# Mutating a two-helix minibinder against a YhcG N-terminal domain-containing protein

Target sequence (possibly one domain of the full protein): MKKTEKENYLMNKPMENRDIFKEISGLIEQARRKVAAAINDEMVVLYWNIGKTIKEEIMKADRAEYGRQIVQSLTAQLVPRYGRGFSVQNLWHMVKFYEVYPILSAVRREFSVQTAHLKLDAKN

Starting binder sequence: SEEEEIERQIRGHKEQMADLEKDKAQYEAKLAAGENVEDTKEDIANADRFLAILQVALNGLQARLRRVRA

Computed backbone of the complex, before any changes:
Amino acid sequence: MKKTEKENYLMNKPMENRDIFKEISGLIEQARRKVAAAINDEMVVLYWNIGKTIKEEIMKADRAEYGRQIVQSLTAQLVPRYGRGFSVQNLWHMVKFYEVYPILSAVRREFSVQTAHLKLDAKN
Amino acid sequence: SEEEEIERQIRGHKEQMADLEKDKAQYEAKLAAGENVEDTKEDIANADRFLAILQVALNGLQARLRRVRA
């Protein structure tokens, strides 16, 4: 780079304004990622516990109809209070999620490992 | 073995994600038909949230499988 071009580049660069904006933007984005990760952590544990609770109740009886009745009754009470995220379909997805991970420590390990990889990959 | 357990969990996640995508496709068809638009939009959003959670867990399982195999 020629001296004159280098000097003009440095003199014309609004370093303070650009540095402050990028720094503040980075802080905002980092905080948003941390909040999203924390929300996802809680939702994972919630869904797992709901699935476990439903599965354990269903296992008290040897009837598939009992399982359908439990899930339908839960949806009818949960959806008006907490929204359609607890529809019949979603409750069965939570049961399946528990069945994939029947031990809570395995769930926490996998989500914790994912969070660590995201932090490592977010290098600047 | 640990590798076999991780592979079972990955398979279970992929099956569940496929089931959620089927639910979402049905919701998208209802939305296109103009059926219960606001409720259907909420159903799509909830399916997307669950898919995002499962994708995060799937990514972690796949990374761990690579480390176990190394």
């Amino acid at each position: 780079m020629k001296k004159t071009e280098k000097e003009n580049y440095l003199m014309n660069k609004p370093m303070e304004n650009r540095d402050i904006f990028k720094e503040i933007s980075g802080l905002i984005e980092q905080a948003r990622r941390k909040v999203a990760a924390a929300i996802n952590d809680e939702m994972v544990v919630l869904y797992w516990n709901i699935g476990k609770t439903i599965k354990e109740e269903i296992m008290k009886a040897d009837r598939a109809e009992y399982g359908r009745q439990i899930v339908q009754s839960l949806t009818a009470q949960l959806v008006p209070r907490y929204g359609r995220g607890f529809s019949v379909q979603n409750l069965w997805h939570m049961v399946k999620f528990y069945e994939v991970y029947p031990i809570l420590s395995a769930v926490r390990r996998e989500f914790s490992v994912q969070t660590a990889h995201l932090k490592l990959d977010a290098k600047n | 073995s640990e590798e076999e357990e991780i592979e079972r969990q990955i398979r279970g996640h992929k099956e569940q994600m496929a089931d959620l995508e089927k639910d979402k496709a049905q919701y998208e068809a209802k939305l296109a038909a103009g059926e219960n638009v606001e409720d259907t939009k909420e159903d799509i959003a909830n399916a997307d949230r669950f898919l995002a959670i499962l994708q995060v867990a799937l990514n972690g399982l796949q990374a761990r499988l690579r480390r176990v195999r190394a």

The site on this YhcG N-terminal domain-containing protein is mostly helical. It includes an aromatic and hydrophobic surface formed by Val44, Tyr47, Met94, Phe97, Val100, Tyr101 and Phe111, with polar residues such as Arg84, His93, Lys96 and Glu110 alongside. The 70-residue binder starts with helix 1 running past target His93 to Tyr101, and helix 2 stretching from target Arg84 to Glu110.

All structures and binding outcomes here come from computation, with no experimental measurement behind them. Mutations always refer to the binder, and each mutant is built on the running best and compared with it.

## 1. N46F

N46F ranks about the same as the starting design. On binder helix 2, Asn46 rests against target Gly85, and phenylalanine extends that contact to target Tyr47 and Asn90. The ring covers more surface without a predicted benefit, so the mutation is not kept.

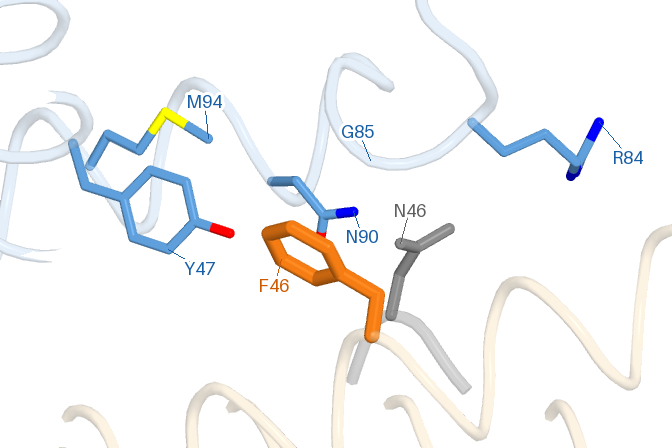
N46F near target Tyr47, Gly85 and Asn90, with the old side chain in gray, the new one in orange and target residues in blue. Throughout, dashed lines are the polar contacts of just the one model drawn; the text follows the consensus of the predictions, so the two can differ.

## 2. R49I

The R49I mutant ranks worse and is dropped. Arg49, on binder helix 2, only grazes target Met43 and Tyr47, and isoleucine keeps just the faint Tyr47 contact. Elsewhere, binder Glu15 loses its salt bridge to target Lys96. A long, polar side chain may suit this position better, though such light contacts explain little.

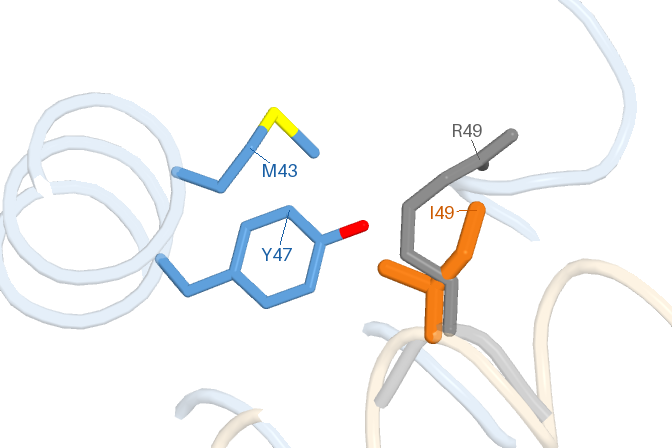
R49I beside target Met43 and Tyr47.

## 3. N59L

With N59L, the ranking holds level. Asn59 on binder helix 2 has no lasting contact with the target, and leucine merely brushes target Gln114. There seems to be little here for a hydrophobic side chain to bury against, and Asn59 stays.

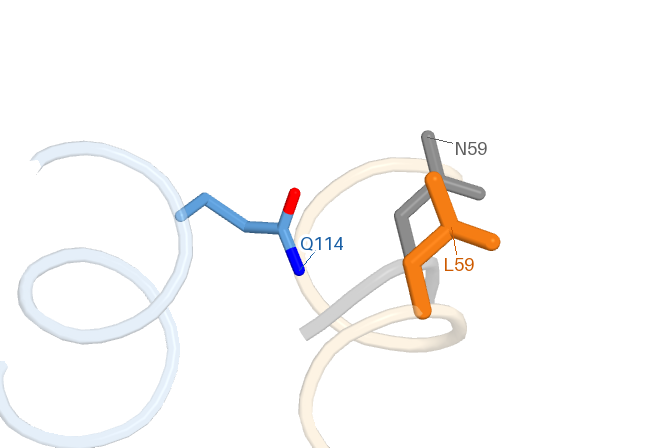
N59L and target Gln114.

## 4. V56R

V56R ranks better and becomes the running best. Val56 on binder helix 2 lies against target Phe111 and Gln114. Arginine gives up the Gln114 contact but keeps Phe111 and forms a salt bridge with target Asp41. The gain plausibly comes from its two-part chemistry: a hydrocarbon stem that can lie along an aromatic ring, and a positive tip that reaches an acid.

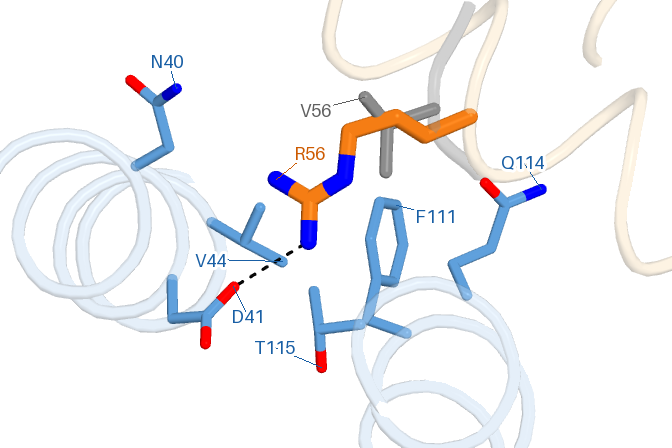
V56R among target Asp41, Phe111 and Gln114.

## 5. N59D

N59D leaves the ranking essentially unchanged and is not kept. Like leucine before it, aspartate at binder position 59 only skims target Gln114. Amide, hydrophobic and acidic side chains all fare alike, suggesting a position outside the working interface.

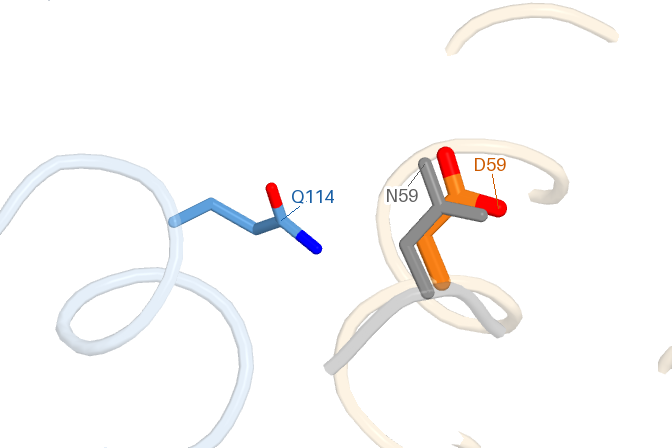
N59D and target Gln114.

## 6. L20H

The L20H mutant ranks far worse and is discarded. Leu20 on binder helix 1 sits against target His93. Histidine does too, and binder Tyr27 even gains a hydrogen bond to target Gln89, so the contacts alone do not explain the drop. One possibility is that leucine gives His93 a snug nonpolar surface that a flat, polar ring cannot reproduce.

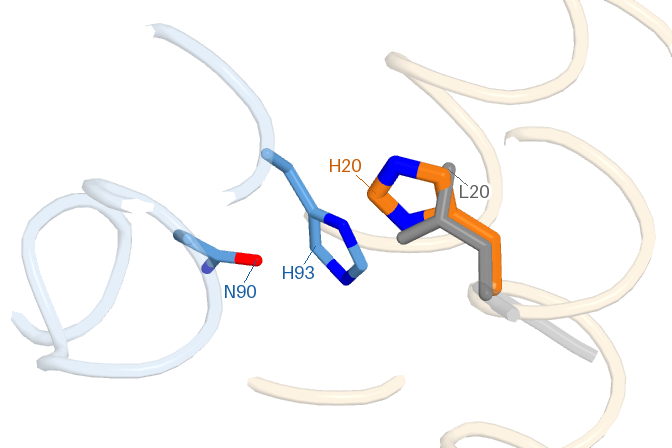
L20H next to target Asn90 and His93.

## 7. D23E

D23E ranks better, and the mutation is carried forward. Asp23 on binder helix 1 hydrogen-bonds to target His93. Glutamate preserves that bond and also nestles against target Gln89 and His93, while binder Gln16 gains a hydrogen bond and close contact with His93. The backbone hydrogen bond between binder Asp39 and target Arg84 is lost. With charge unchanged, the extra methylene probably helps by improving the fit around His93.

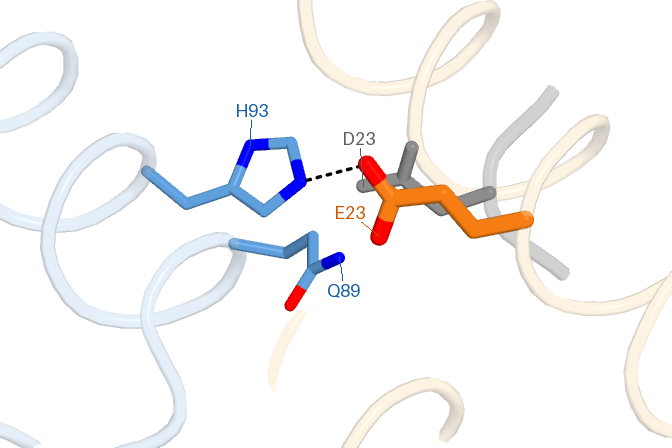
D23E with target Gln89 and His93.

## 8. N46A

N46A makes no real difference to the ranking, so Asn46 remains. Alanine loosens the binder's contact with target Gly85 and only grazes target Asn90, while binder Asp39, Glu42 and Asp43 pick up contacts with the target's Gly83–Arg84 loop. Neither enlarging nor shrinking position 46 matters much, which suggests its side chain contributes little.

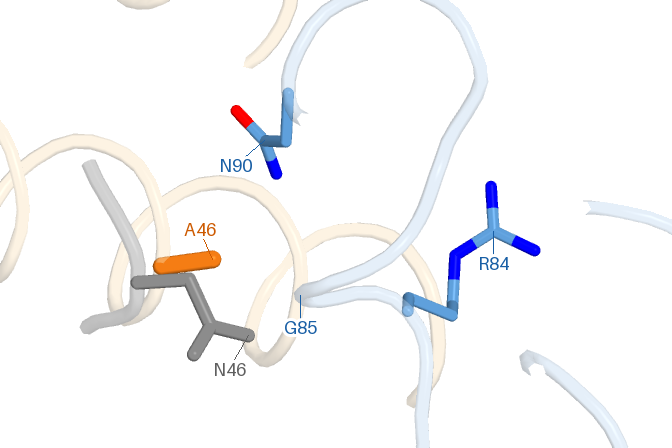
N46A near target Arg84, Gly85 and Asn90.

## 9. D19E

The D19E mutant ranks on a par with the running best and is set aside. Asp19 on binder helix 1 is only loosely in touch with target His93 and Lys96, whereas glutamate forms a salt bridge with Lys96. The pairing may be too exposed to water to add much.

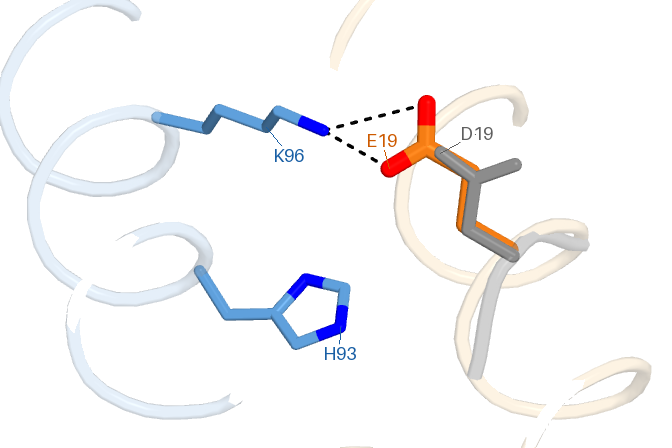
D19E beside target His93 and Lys96.

## 10. E42Q

E42Q ranks neither better nor worse and is not adopted. Glu42 on binder helix 2 leans against target Arg84 and hydrogen-bonds to its backbone. Glutamine keeps the contact without the bond, while binder Asp39 regains its own backbone bond to Arg84. The charge at position 42 appears dispensable.

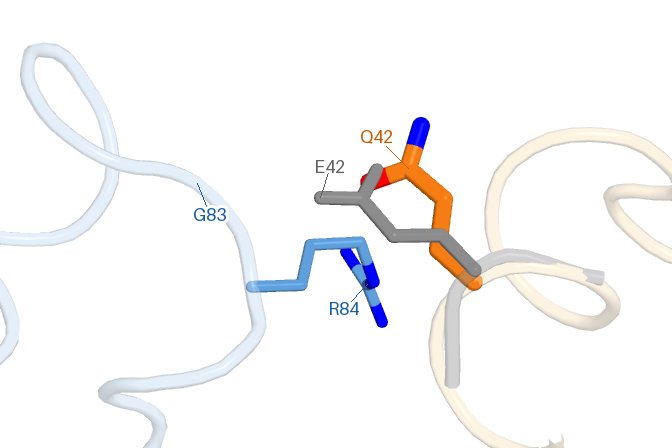
E42Q at target Gly83 and Arg84.

## 11. G12A, A18E, A57L

Together, G12A, A18E and A57L rank better, and all three enter the running best. On binder helix 1, position 12 trades a faint contact with target Lys96 for one with target Val100, and position 18 stays clear of the target.

The larger change is on helix 2. Ala57 contacts only target Phe111, but leucine spans Phe97, Tyr101, Glu110 and Phe111, while binder Ile53 and Leu54 lose contact with Phe97. Filling this aromatic pocket is a plausible source of the gain. Replacing glycine with alanine could also steady helix 1, however, and no mutation can be credited alone.

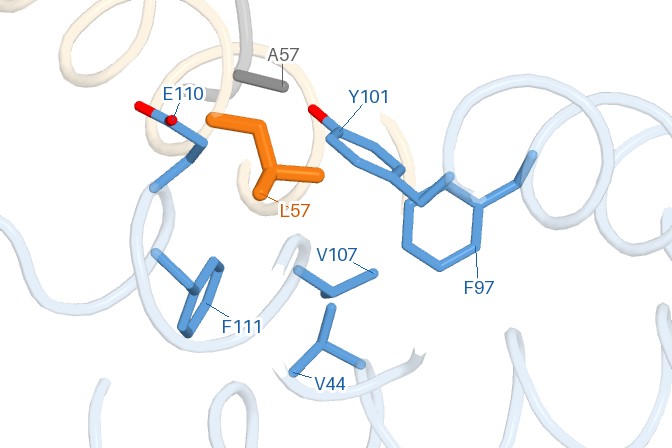
A57L among target Phe97, Tyr101, Glu110 and Phe111.

## 12. Q9M

Q9M ranks level with the running best and is not kept. Gln9 on binder helix 1 touches target Val100 and hydrogen-bonds to its backbone. Methionine loses the bond but lies against both Val100 and Tyr101, so added hydrophobic contact may offset the lost polar one.

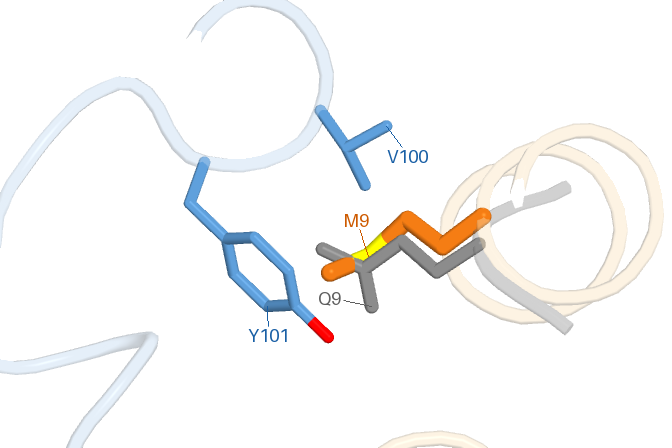
Q9M with target Val100 and Tyr101.

## 13. Q9L, Q16N, D39W

The mutant combining Q9L, Q16N and D39W ranks far worse and is dropped. Binder Leu9 still touches target Val100 but lacks the backbone hydrogen bond. Asn16, shorter than glutamine, loses its hydrogen bonds and contact with target His93 and rests on target Lys96 instead. On helix 2, Trp39 stays against target Arg84 without the salt bridge or backbone bond of Asp39.

Since Q9M tolerates losing the Val100 bond, positions 16 and 39 are the likelier causes, but the effects are not separated.

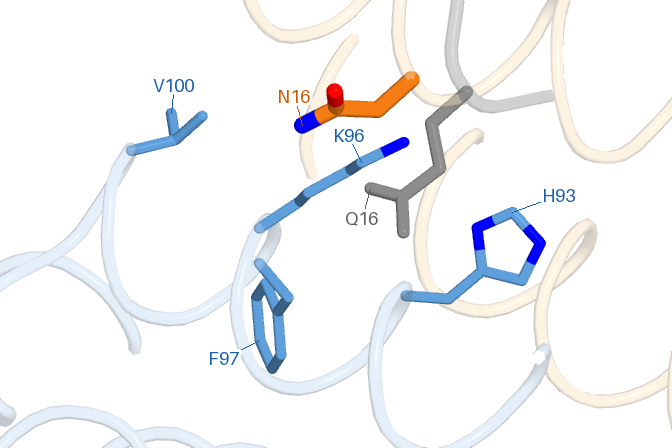
Q16N near target His93, Lys96 and Phe97.

## 14. L61Y

L61Y ranks worse, and Leu61 stays. This binder helix 2 residue lies against target Glu110 and shares a backbone hydrogen bond with it. Tyrosine loses both interactions and meets target Tyr101 instead, while binder His13 loses contact with target Phe97 and Val100. The rigid ring may be too bulky to sit against Glu110.

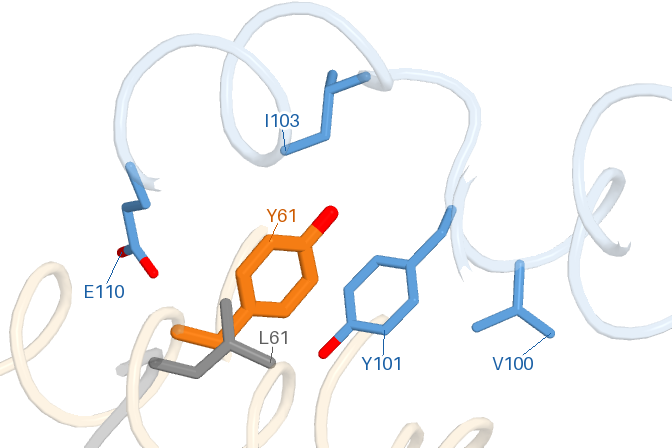
L61Y near target Val100, Tyr101 and Glu110.

## 15. E42S

With E42S, the ranking scarcely moves, and the mutation is left out. Serine at binder position 42 loses the hydrogen bond to the backbone of target Arg84 and is barely within reach of that residue. Taken with E42Q, this suggests that neither charge nor length is critical, perhaps because binder Asp39 and Asp43 already pair with Arg84.

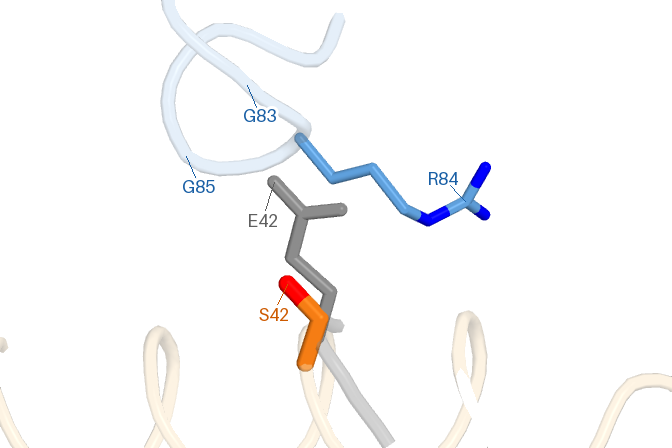
E42S beside target Gly83, Arg84 and Gly85.

## 16. H13Y, I53Q, L57M

H13Y, I53Q and L57M together rank worse, and none is kept. Binder Tyr13 retains the contacts of histidine with target Phe97, Val100 and Tyr101, but its hydrogen bond moves from Tyr101 to the Phe97 backbone. Binder Ile53 touches target Asn40, Met43, Val44, Tyr47 and Phe111, whereas glutamine holds only Val44 and Tyr47. Binder Met57 swaps target Phe111 for Val107.

Both helix 2 positions thus let go of Phe111, and a polar amide now faces a largely hydrophobic patch. Either could contribute, though no mutation is isolated.

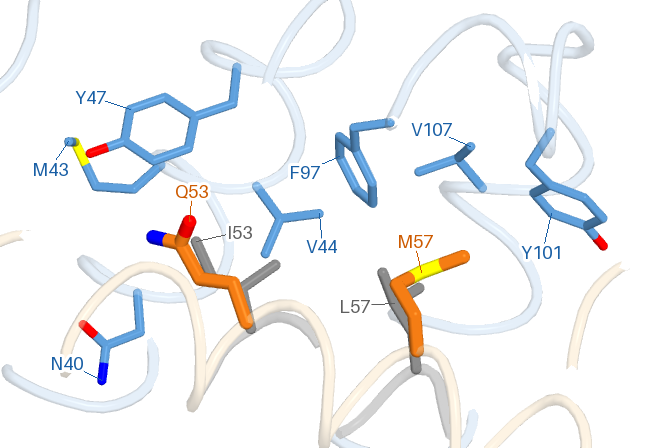
L57M and I53Q with target Met43, Val44, Tyr47, Phe97, Tyr101 and Val107.

## 17. L61M

The L61M mutant ranks much like the running best and is not adopted. Methionine at binder position 61 touches both target Tyr101 and Glu110. As with tyrosine, the backbone bond to Glu110 disappears, as do the contacts of binder His13 with target Phe97 and Val100, so those losses alone are unlikely to explain L61Y. A flexible aliphatic chain that stays against Glu110 may be what matters.

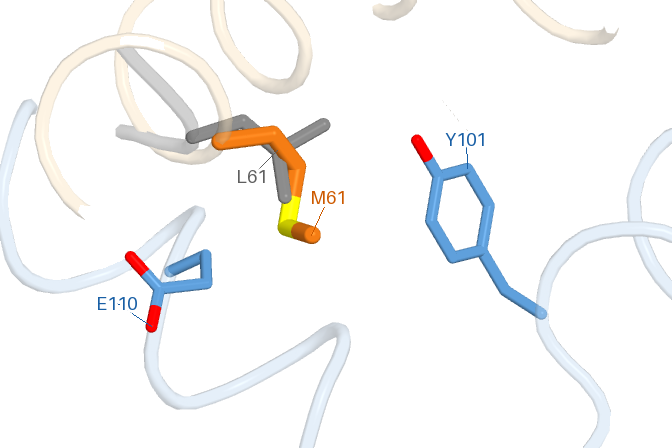
L61M with target Tyr101 and Glu110.

## 18. D19E, D43Y, F50M

Combining D19E, D43Y and F50M gives a mutant that ranks far worse and is discarded. Binder Asp19 bridges to target Lys96 in the current running best, and glutamate does the same. Binder Tyr43 touches target Arg84 but cannot keep the salt bridge, and binder Asp39 also loses contacts there. Binder Met50 retains target Tyr47, His93 and Met94 and adds Asn90, but loses Phe97.

D19E alone made no difference earlier. That points to the weakened Arg84 pairing, the missing aromatic ring at position 50, or both.

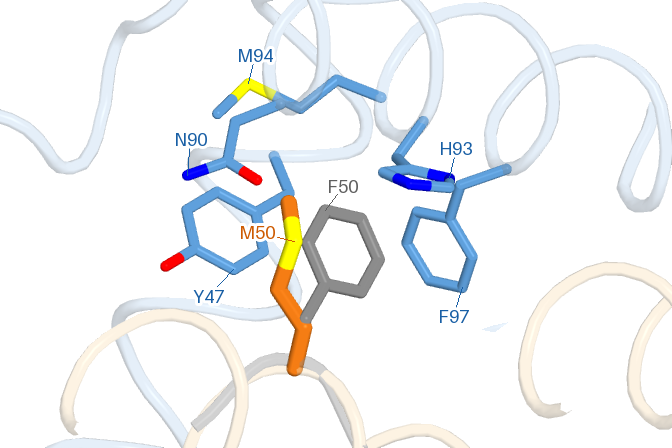
F50M among target Tyr47, Asn90, His93, Met94 and Phe97.

## 19. L57D

L57D ranks worse and is not kept. Binder Leu57 fills the space among target Phe97, Tyr101, Glu110 and Phe111, whereas aspartate only grazes Phe97 and Tyr101. Binder Arg56 also loses its hydrogen bond to the Phe111 backbone. A short, charged side chain probably leaves the pocket underfilled and sits poorly near acidic Glu110.

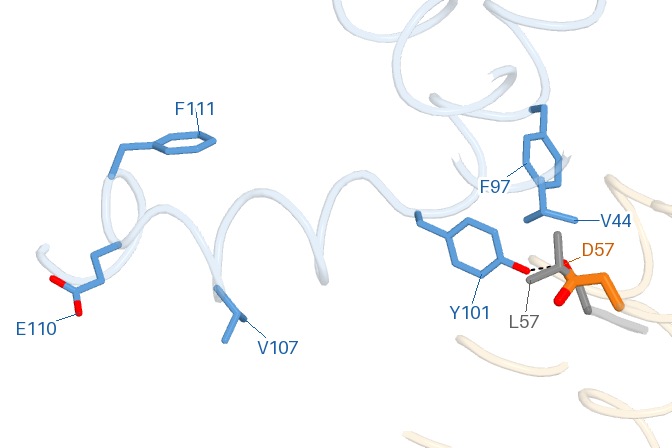
L57D among target Phe97, Tyr101, Glu110 and Phe111.

## The overall best design

The best design is mutant 11, carrying G12A, A18E, D23E, V56R and A57L. It ranks far better than the starting design, and its interface is predicted with confidence.

Final sequence: SEEEEIERQIRAHKEQMEDLEKEKAQYEAKLAAGENVEDTKEDIANADRFLAILQRLLNGLQARLRRVRA

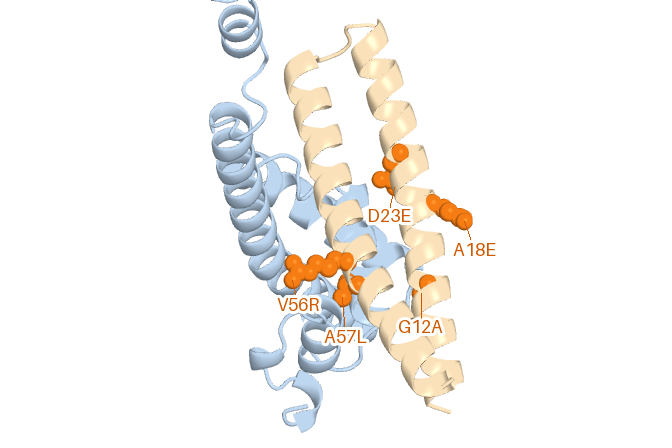
The final complex, with the target in pale blue, the binder in pale orange and side chains that differ from the start as orange spheres.

## What this target wants from a binder

The predictions favor a hydrophobic core on binder helix 2, with Phe50, Ile53 and Leu57 covering target Val44, Tyr47, Met94, Phe97, Tyr101 and Phe111. Support for Phe50 and Ile53 comes from their contacts and from combined mutants. Beside this core, they favor arginine at position 56 to reach target Asp41, arginine over isoleucine at 49, and leucine or methionine at 61 against target Glu110.

On helix 1, the predictions favor surrounding target His93 with Leu20, Glu23 and probably Gln16, while binder His13 meets target Tyr101. Acids at binder positions 39 and 43 pair with target Arg84 and look worth keeping, although neither is tested alone.

Binder positions 9, 19, 42, 46 and 59 tolerate the single mutations tried, and extra contacts there bring no predicted gain. The changes to avoid are histidine at 20, aspartate at 57, tyrosine at 61 and, less certainly, any that remove the hydrogen bonds to target His93 or the salt bridges to target Arg84.